Q: The target is a DUF4265 domain-containing protein from Actinomycetes.

Target sequence: MGLTKIRFHLEVDEDGWPPAESEGLWAEPLGDGRFRVDNTPWFVRGISAEDTVKAAPGADGVLWFMETLERSGHQTIRVIPRTDGPLNGDQQLVLDAFAPLGVAGEGFSQALRIVALDIDRDADLAAVKKLCIDGEADGRWHYEEGSVTSEWLAI

Starting nanobody, numbered sequentially: EVQLVESGGGVVQPGGSLRLSCAASGFSISDYVMYWYRQAAGIERELIASILSDEYIYYVDSVKGRFTISRDNSENTMYLQMNSLRAEDTGLYYCAAGDFKLFKRIEIDYWGQGTLVTVSS

Predicted starting complex, target first:
């Protein structure tokens, strides 16, 4: 079985964030309407890579997310490098900053400079969180917690 | 110099169609989230649609199924196809370009001048 795309509805606020009604994530079918998420969301909240989710086809034949069945323990962190800061909006410099901590990620398209970071279960969470906070404080970026564990929150 | 220039507005009967264009110069629309806003008399400007790519599009409920946003990066132009127009669609239509420098907030870098759409019988 190959990867398939699951769509997640997005709640767009009065200011237009996020700029999309839904987001597609790749997932590995596990059978009986269950899937393992294969990538890290740009917009969806509460979903991390390797989570197990339930999805079903809608009337349109598209697989729609229904619920999370099991959390993987990965954190989803999103970072936007500031164009008025030392990184000059450069997504690669965000990736470079997190790479020594063993954190992998991907930059979105040129049109939106968001970087999605996948922090796995064995990462040094305190070091990763400190880097997020320090970069925000010194003007490198803004960051948000897309999906995090209680262990992350307690730091 | 940066410009966004809307065109295609006009007077149309209810149920009719119009196609708005937004031609950009001085920057590439592929580097931005592009927006259509609408302003009726006495009301603040409201977002009606946005496009980041053909996969990432948003419409407010009042226009879903009737309006289609699109863009042509090679022409550096965004479009709004408006079908099944209603009297309440009357207003000044603005294109805008912005990005998310802060999560949960659009920061509009550039605005057009607006093109008037009047829907009347």
């Amino acid at each position: 079985m190959g990867l398939t795309k699951i769509r997640f509805h997005l709640e767009v606020d009065e200011d237009g964030w996020p700029p999309a009604e839904s987001e597609g994530l790749w997932a590995e079918p596990l059978g009986d309407g269950r899937f393992r998420v294969d990538n890290t969301p740009w917009f969806v909240r509460g979903i991390s890579a390797e989570d197990t989710v339930k999805a079903a086809p809608g009337a349109d034949g598209v697989l729609w997310f229904m619920e999370t069945l099991e959390r993987s323990g990965h954190q989803t962190i999103r970072v936007i490098p500031r164009t008025d800061g030392p990184l000059n909006g450069d997504q690669q410099l965000v990736l470079d900053a997190f790479a020594p901590l063993g954190v992998a990620g991907e930059g979105f398209s040129q049109a939106l400079r968001i970087v999605a970071l996948d922090i796995d279960r064995d990462a040094d969470l305190a070091a990763v969180k400190k880097l997020c906070i320090d970069g925000e404080a010194d003007g490198r970026w803004h960051y948000e917690e897309g999906s995090v564990t209680s262990e992350w929150l307690a730091i | 110099e940066v410009q966004l220039v809307e065109s295609g507005g006009g007077v149309v009967q209810p149920g009719g169609s119009l196609r708005l264009s937004c031609a950009a110069s001085g920057f590439s629309i592929s580097d931005y989230v592009m927006y259509w806003y609408r302003q009726a008399a006495g009301i603040e400007r409201e977002l009606i649609a946005s496009i980041l790519s053909d996969e990432y599009i948003y419409y407010v409920d009042s226009v879903k199924g009737r309006f289609t946003i699109s863009r042509d990066n090679s022409e550096n132009t965004m479009y709004l196809q408006m079908n099944s127009l209603r009297a309440e669609d009357t207003g000044l239509y603005y294109c805008a370009a912005g990005d998310f420098k802060l999560f949960k907030r659009i920061e509009i870098d550039y605005w057009g001048q607006g093109t008037l759409v009047t829907v009347s019988s």

A: The structures are computed, so every effect on binding is a prediction rather than a measurement.

Q: What does changing the nanobody's serine 28 to threonine do?

A: Ser28, in CDR1, makes no lasting contact with the target. The substitution is predicted to be neutral, and the start remains the best design so far. Threonine is equally unengaged, which probably explains why its extra methyl matters little.

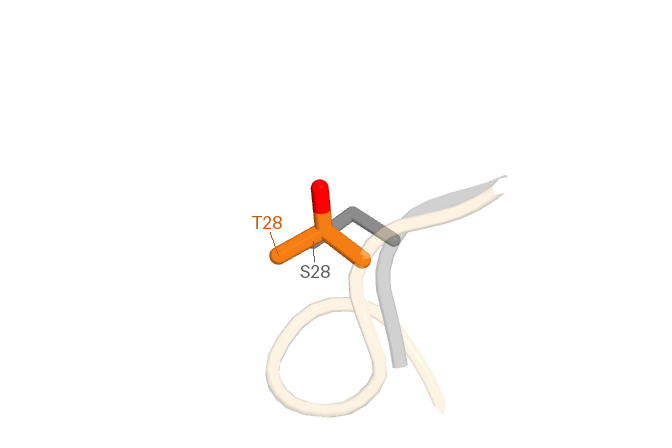
Serine 28 to threonine, with the old side chain gray, the new one orange and no target residue (otherwise blue) near enough to draw. In every panel, a dashed line is a polar contact in that particular model; some don't hold up in repeat predictions, and the text doesn't count them.

Q: What about glutamate 55 to aspartate with aspartate 99 to alanine?

A: Glu55 in CDR2 forms a salt bridge with target Lys5, as Asp99 in CDR3 does with target Arg113. The candidate performs about the same in silico and is not kept. Asp55 retains its bridge and adds a backbone hydrogen bond with target Arg7, while Ala99 only grazes target Ala111. Either the Arg113 bridge is dispensable or gains offset its loss.

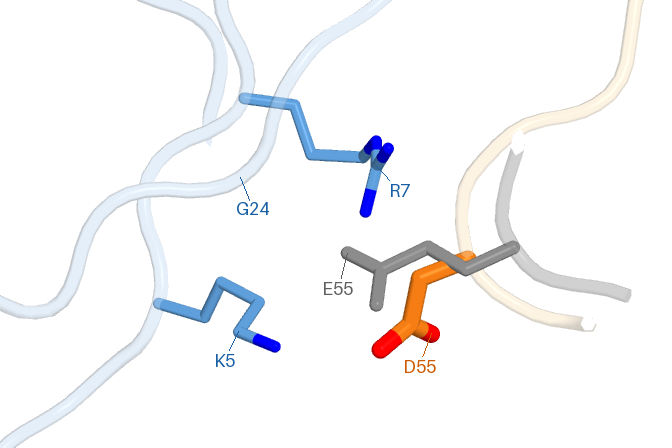
Glutamate 55 to aspartate, beside target Lys5 and Arg7.

Q: And glutamate 55 to glutamine, tyrosine 56 to isoleucine, tyrosine 59 to alanine and phenylalanine 103 to histidine?

A: In CDR2, Glu55 pairs with target Lys5, Tyr56 rests against target Ala20, Glu23, Phe43 and Phe108, and Tyr59 has a backbone hydrogen bond with target Glu21. Phe103 in CDR3 covers a patch including target Trp17, Ile80 and His142. This candidate is far less likely to bind, by the model, and is dropped. It cannot be placed reliably on the target, and no single substitution can be blamed.

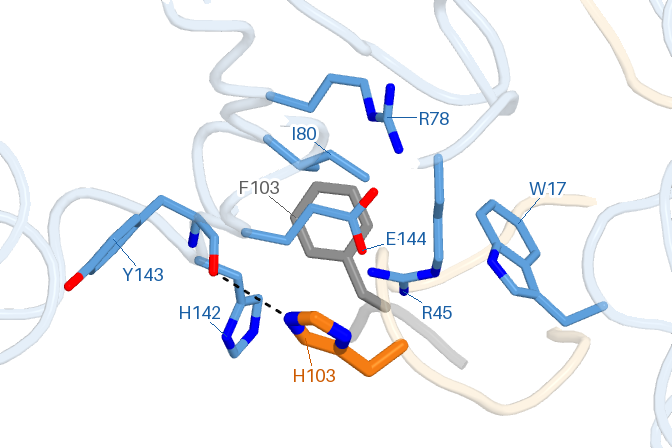
Phenylalanine 103 to histidine, with target Trp17, Ile80 and His142.

Q: How does serine 50 to glycine fare?

A: Ser50 in CDR2 just brushes target Pro19. Predicted binding hardly moves, so serine stays. Glycine gives up that contact, which presumably contributes little.

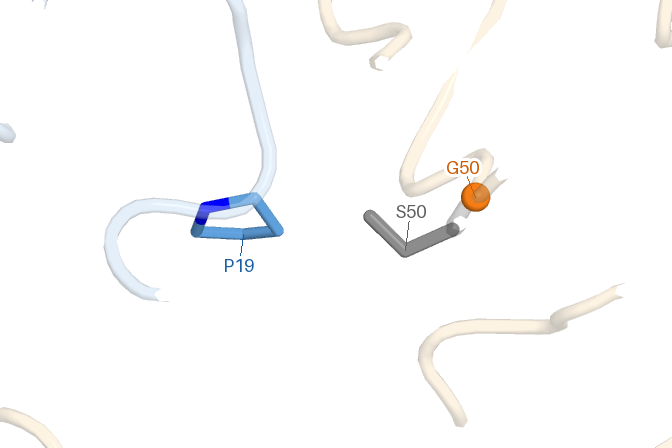
Serine 50 to glycine, near target Pro19.

Q: What of aspartate 54 to glutamate, aspartate 99 to arginine, phenylalanine 103 to leucine and lysine 104 to glycine?

A: Asp54 in CDR2 has no regular partner. In CDR3, Asp99 pairs with target Arg113, Phe103 covers its broad patch, and Lys104 touches target Trp17 near the similarly charged Arg45. The set is predicted to be neutral and is left behind. Glu54 and Leu103 make no lasting contact, and Arg99 puts positive charge near target Arg113. New interactions may compensate: backbone hydrogen bonds link Gly104 to target Trp17 and binder Phe100 to target Arg113, and binder Arg105 pairs with target Asp15.

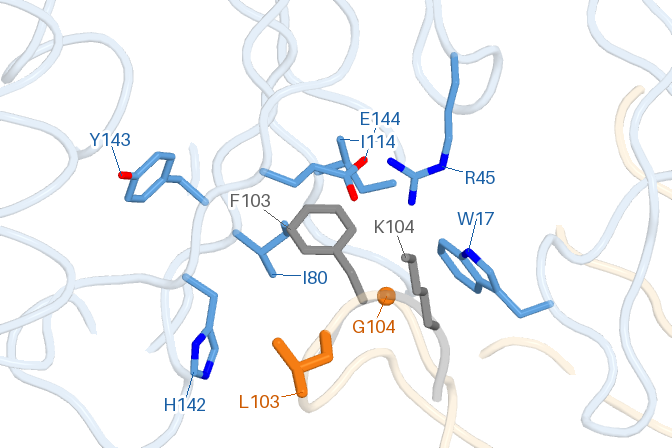
Phenylalanine 103 to leucine and lysine 104 to glycine, with target Trp17, Arg45 and His142.

Q: What happens with aspartate 31 to tryptophan?

A: Asp31 in CDR1 lightly touches target Gln110 and Ala111. The candidate is expected to bind about as well as the start, which stays. Tryptophan leans on Gln110, but a polar loop residue may offer a large ring little burial.

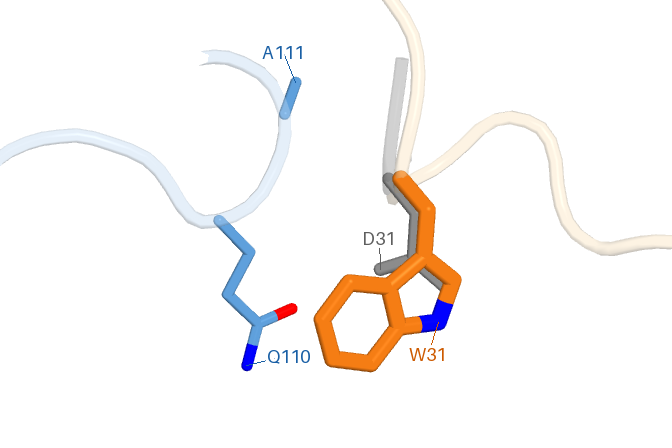
Aspartate 31 to tryptophan, beside target Gln110 and Ala111.

Q: And tyrosine 56 to arginine?

A: Tyr56 lies among target Ala20, Glu23, Phe43 and Phe108. The substitution is predicted to be strongly deleterious and is rejected. No dependable binding arrangement emerges. This largely nonpolar site probably suits an aromatic ring better than a flexible, charged chain, consistent with the poor showing of the candidate carrying isoleucine here.

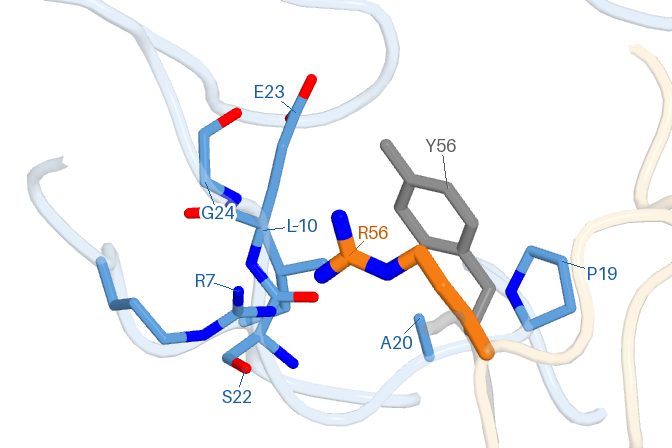
Tyrosine 56 to arginine, overlaid on the earlier design's pose, near target Arg7, Ala20 and Glu23.

Q: What about isoleucine 57 to histidine?

A: Ile57 in CDR2 hydrogen-bonds to target Glu21, backbone to backbone. The model sees no real difference, and isoleucine stays. Histidine keeps the bond, likely because it needs no side-chain atoms.

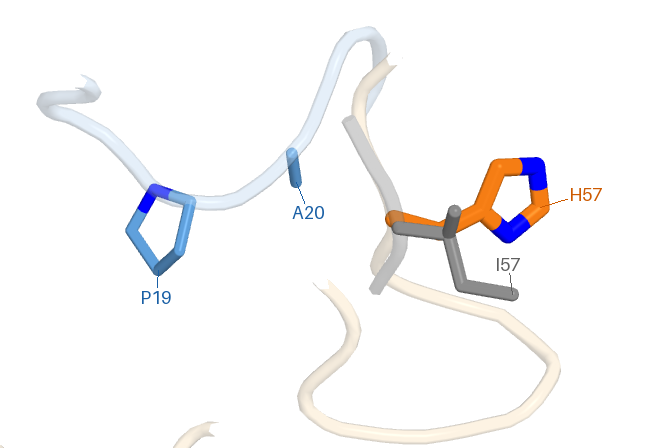
Isoleucine 57 to histidine, near target Pro19 and Ala20.

Q: How does phenylalanine 100 to leucine fare?

A: Phe100 in CDR3 contacts target Gly16, Trp17, Pro19 and Leu112. This candidate is expected to be a much stronger binder and becomes the best design so far. Leu100 nestles against target Trp17, Ile80 and Leu112, with backbone hydrogen bonds to Ala111 and Arg113. Binder Asp31 also gains a backbone bond to target Ala111, and binder Lys104 a salt bridge to target Glu144. The smaller side chain may let the main chain settle against the target loop.

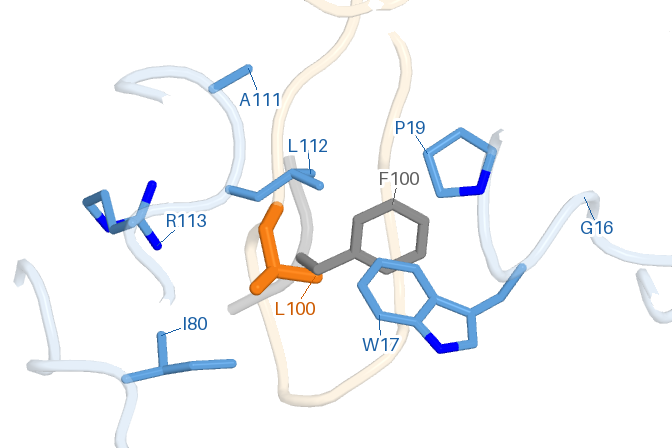
Phenylalanine 100 to leucine, among target Trp17, Ile80, Ala111, Leu112 and Arg113.

Q: With Leu100 in place, what do glutamate 55 to aspartate and lysine 104 to glycine do?

A: Glu55 now engages target Lys5 and Arg7, while Lys104 touches target Trp17 and pairs with Glu144. The candidate underperforms in silico and is discarded. The salt bridges disappear, as do the backbone bonds from binder Asp31 and Leu100 to target Ala111. These losses may explain the drop, but each substitution also appears in an earlier neutral candidate, so the cost seems to depend on context.

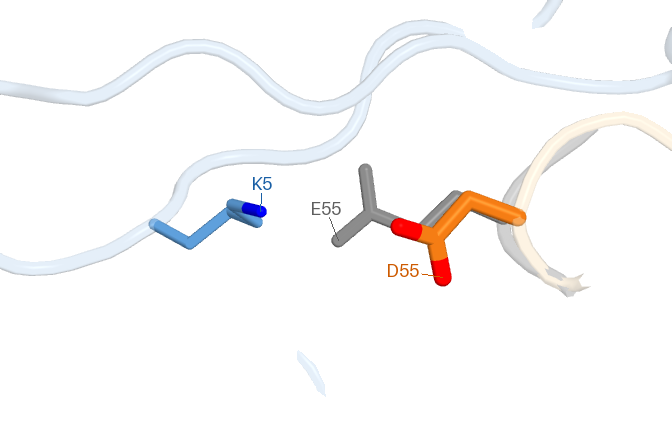
Glutamate 55 to aspartate, beside target Lys5.

Q: And aspartate 99 to lysine with leucine 102 to asparagine?

A: In this CDR3, Asp99 rests against target Ala111 and Leu102 has no persistent partner. The pair is predicted to be beneficial, making this the best design so far. Lys99 still touches Ala111, Asn102 meets target His142, and binder Glu55 trades its backbone bond with target Arg7 for a salt bridge. Those contacts may account for the gain, though neither substitution can be credited alone.

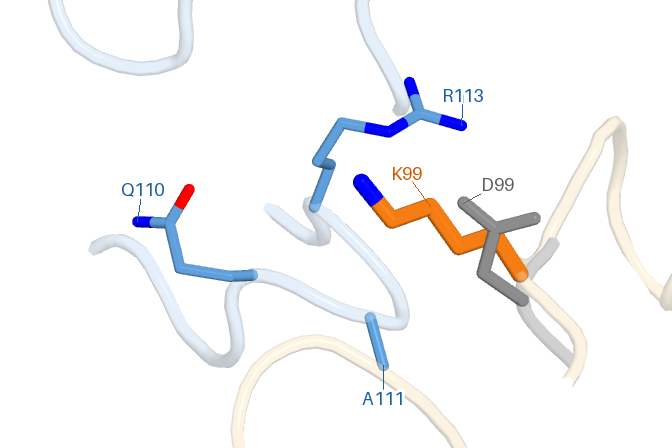
Aspartate 99 to lysine, near target Gln110, Ala111 and Arg113.

Q: What does isoleucine 57 to lysine do?

A: Ile57 still has its main-chain bond to target Glu21. The candidate is about as likely to bind, by the model, and is not adopted. Lysine preserves the bond, again suggesting that the backbone matters most here.

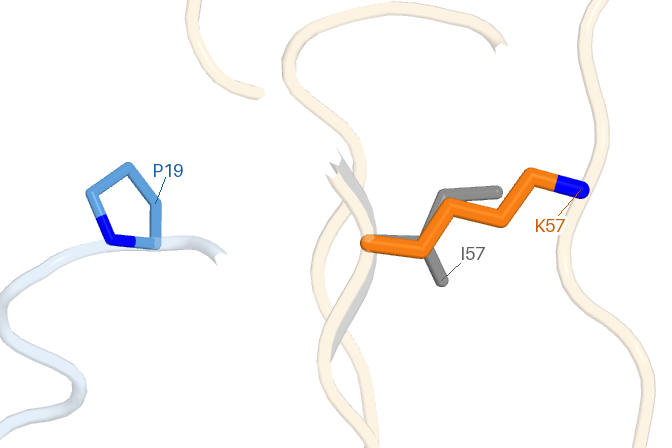
Isoleucine 57 to lysine, near target Pro19.

Q: And tyrosine 58 to proline?

A: Tyr58 in CDR2 lies against target Val12 and Glu21. A much weaker binder is expected, so tyrosine stays. Proline touches target Ala20 and Glu21, but the neighboring backbone bond from binder Ile57 is lost. Proline's constrained ring probably distorts this stretch, and losing the aromatic contact may add to the cost.

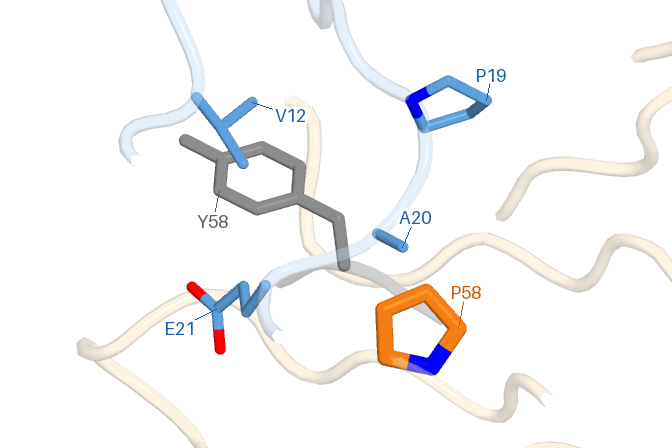
Tyrosine 58 to proline, with target Val12, Ala20 and Glu21.

Q: What about aspartate 31 to threonine, leucine 100 to valine, phenylalanine 103 to alanine and lysine 104 to glycine?

A: Asp31 contacts target Gln110 and Ala111, and Leu100 sits among target Trp17, Ile80, Leu112 and Ile114. Phe103 covers the patch around target Ile80 and His142, and Lys104 touches target Trp17. This candidate outperforms the best design so far in silico and replaces it.

Thr31 retains only Gln110. Val100 keeps target Ile80 and Leu112, along with the backbone bonds to Ala111 and Arg113. Ala103 scarcely reaches target His142, but Gly104 makes a backbone hydrogen bond to it, and binder Asn102 bonds to the backbone of target Asp84. Smaller residues may let CDR3 exchange bulk contact for hydrogen bonds, although the gain belongs to the whole set.

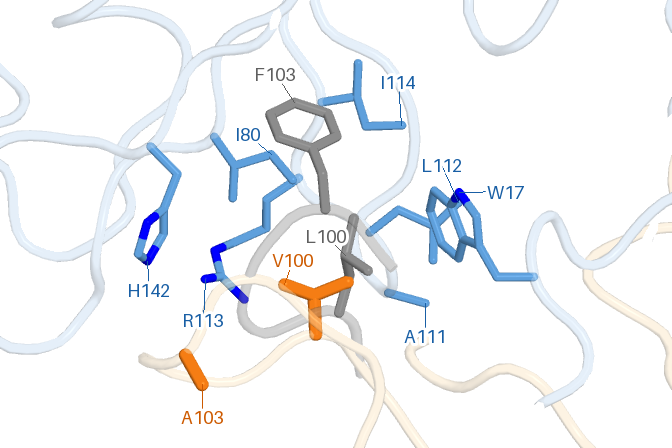
Leucine 100 to valine and phenylalanine 103 to alanine, with target Ile80, Leu112 and His142.

Q: How do valine 33 to isoleucine and isoleucine 57 to threonine fare?

A: Val33 in CDR1 touches target Pro19, and Ile57 bonds to target Glu21. The candidate is less likely to bind, by the model, and is set aside. Both interactions persist, while Ile33 reaches target Leu112 and binder Ile106 loses it. Crowding is possible, but the contacts do not clearly explain the result.

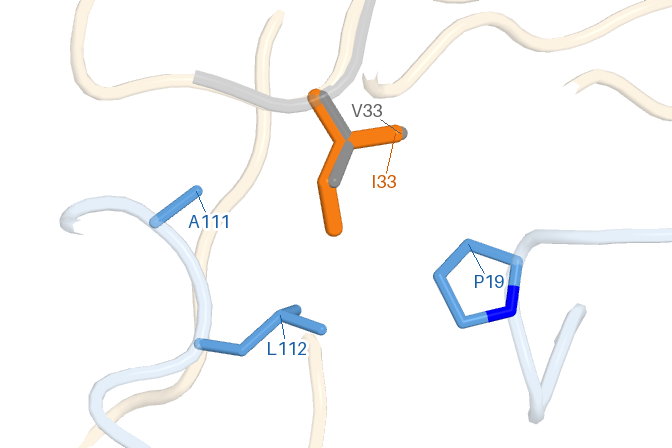
Valine 33 to isoleucine, near target Pro19 and Leu112.

Q: And leucine 52 to tryptophan?

A: Leu52 in CDR2 fits against target Phe108 and Leu112. The candidate underperforms by a wide margin in silico, so leucine stays. Tryptophan meets target Ser109 and Ala111 instead, and binder Gly104 loses its bond to target His142. The ring is probably too large for leucine's hydrophobic niche.

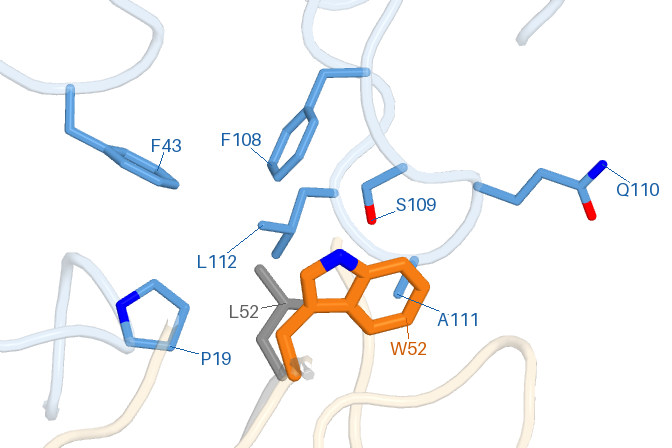
Leucine 52 to tryptophan, with target Phe108, Ser109, Ala111 and Leu112.

Q: Which design ranks highest overall?

A: The one carrying Thr31, Lys99, Val100, Asn102, Ala103 and Gly104, which is expected to be a far stronger binder than the start.

Its sequence: EVQLVESGGGVVQPGGSLRLSCAASGFSISTYVMYWYRQAAGIERELIASILSDEYIYYVDSVKGRFTISRDNSENTMYLQMNSLRAEDTGLYYCAAGKVKNAGRIEIDYWGQGTLVTVSS

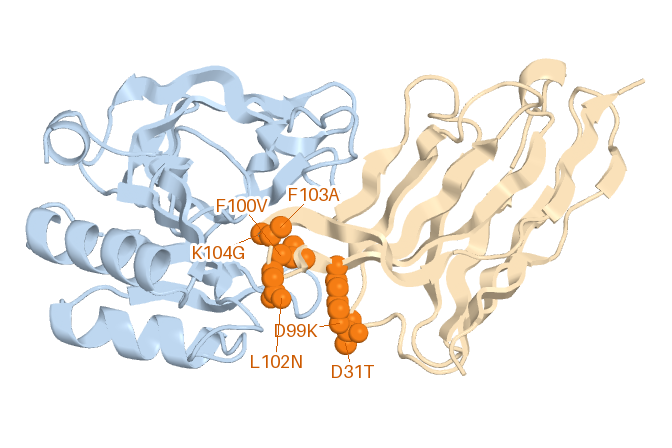
The final complex, with the target pale blue, the binder pale orange and side chains that differ from the start as orange spheres.

Q: What does this target want from a binder?

A: In CDR2, the predictions favor a medium-sized hydrophobe at 52 against target Phe108 and Leu112, and tyrosine at 56 against target Phe43 and Phe108. Glutamate at 55 complements target Lys5 and Arg7. Position 57 tolerates histidine or lysine, with its backbone bond to target Glu21 intact and tyrosine next door at 58.

In CDR3, they favor a compact aliphatic residue at 100, touching target Ile80 and Leu112 while its backbone bonds to Ala111 and Arg113. As a group, asparagine at 102 and small residues at 103 and 104 suit hydrogen bonding with target Thr83, Asp84 and His142. A salt bridge from 99 appears unnecessary. The clearest things to avoid, by the model, are tryptophan at 52, arginine at 56 and proline at 58.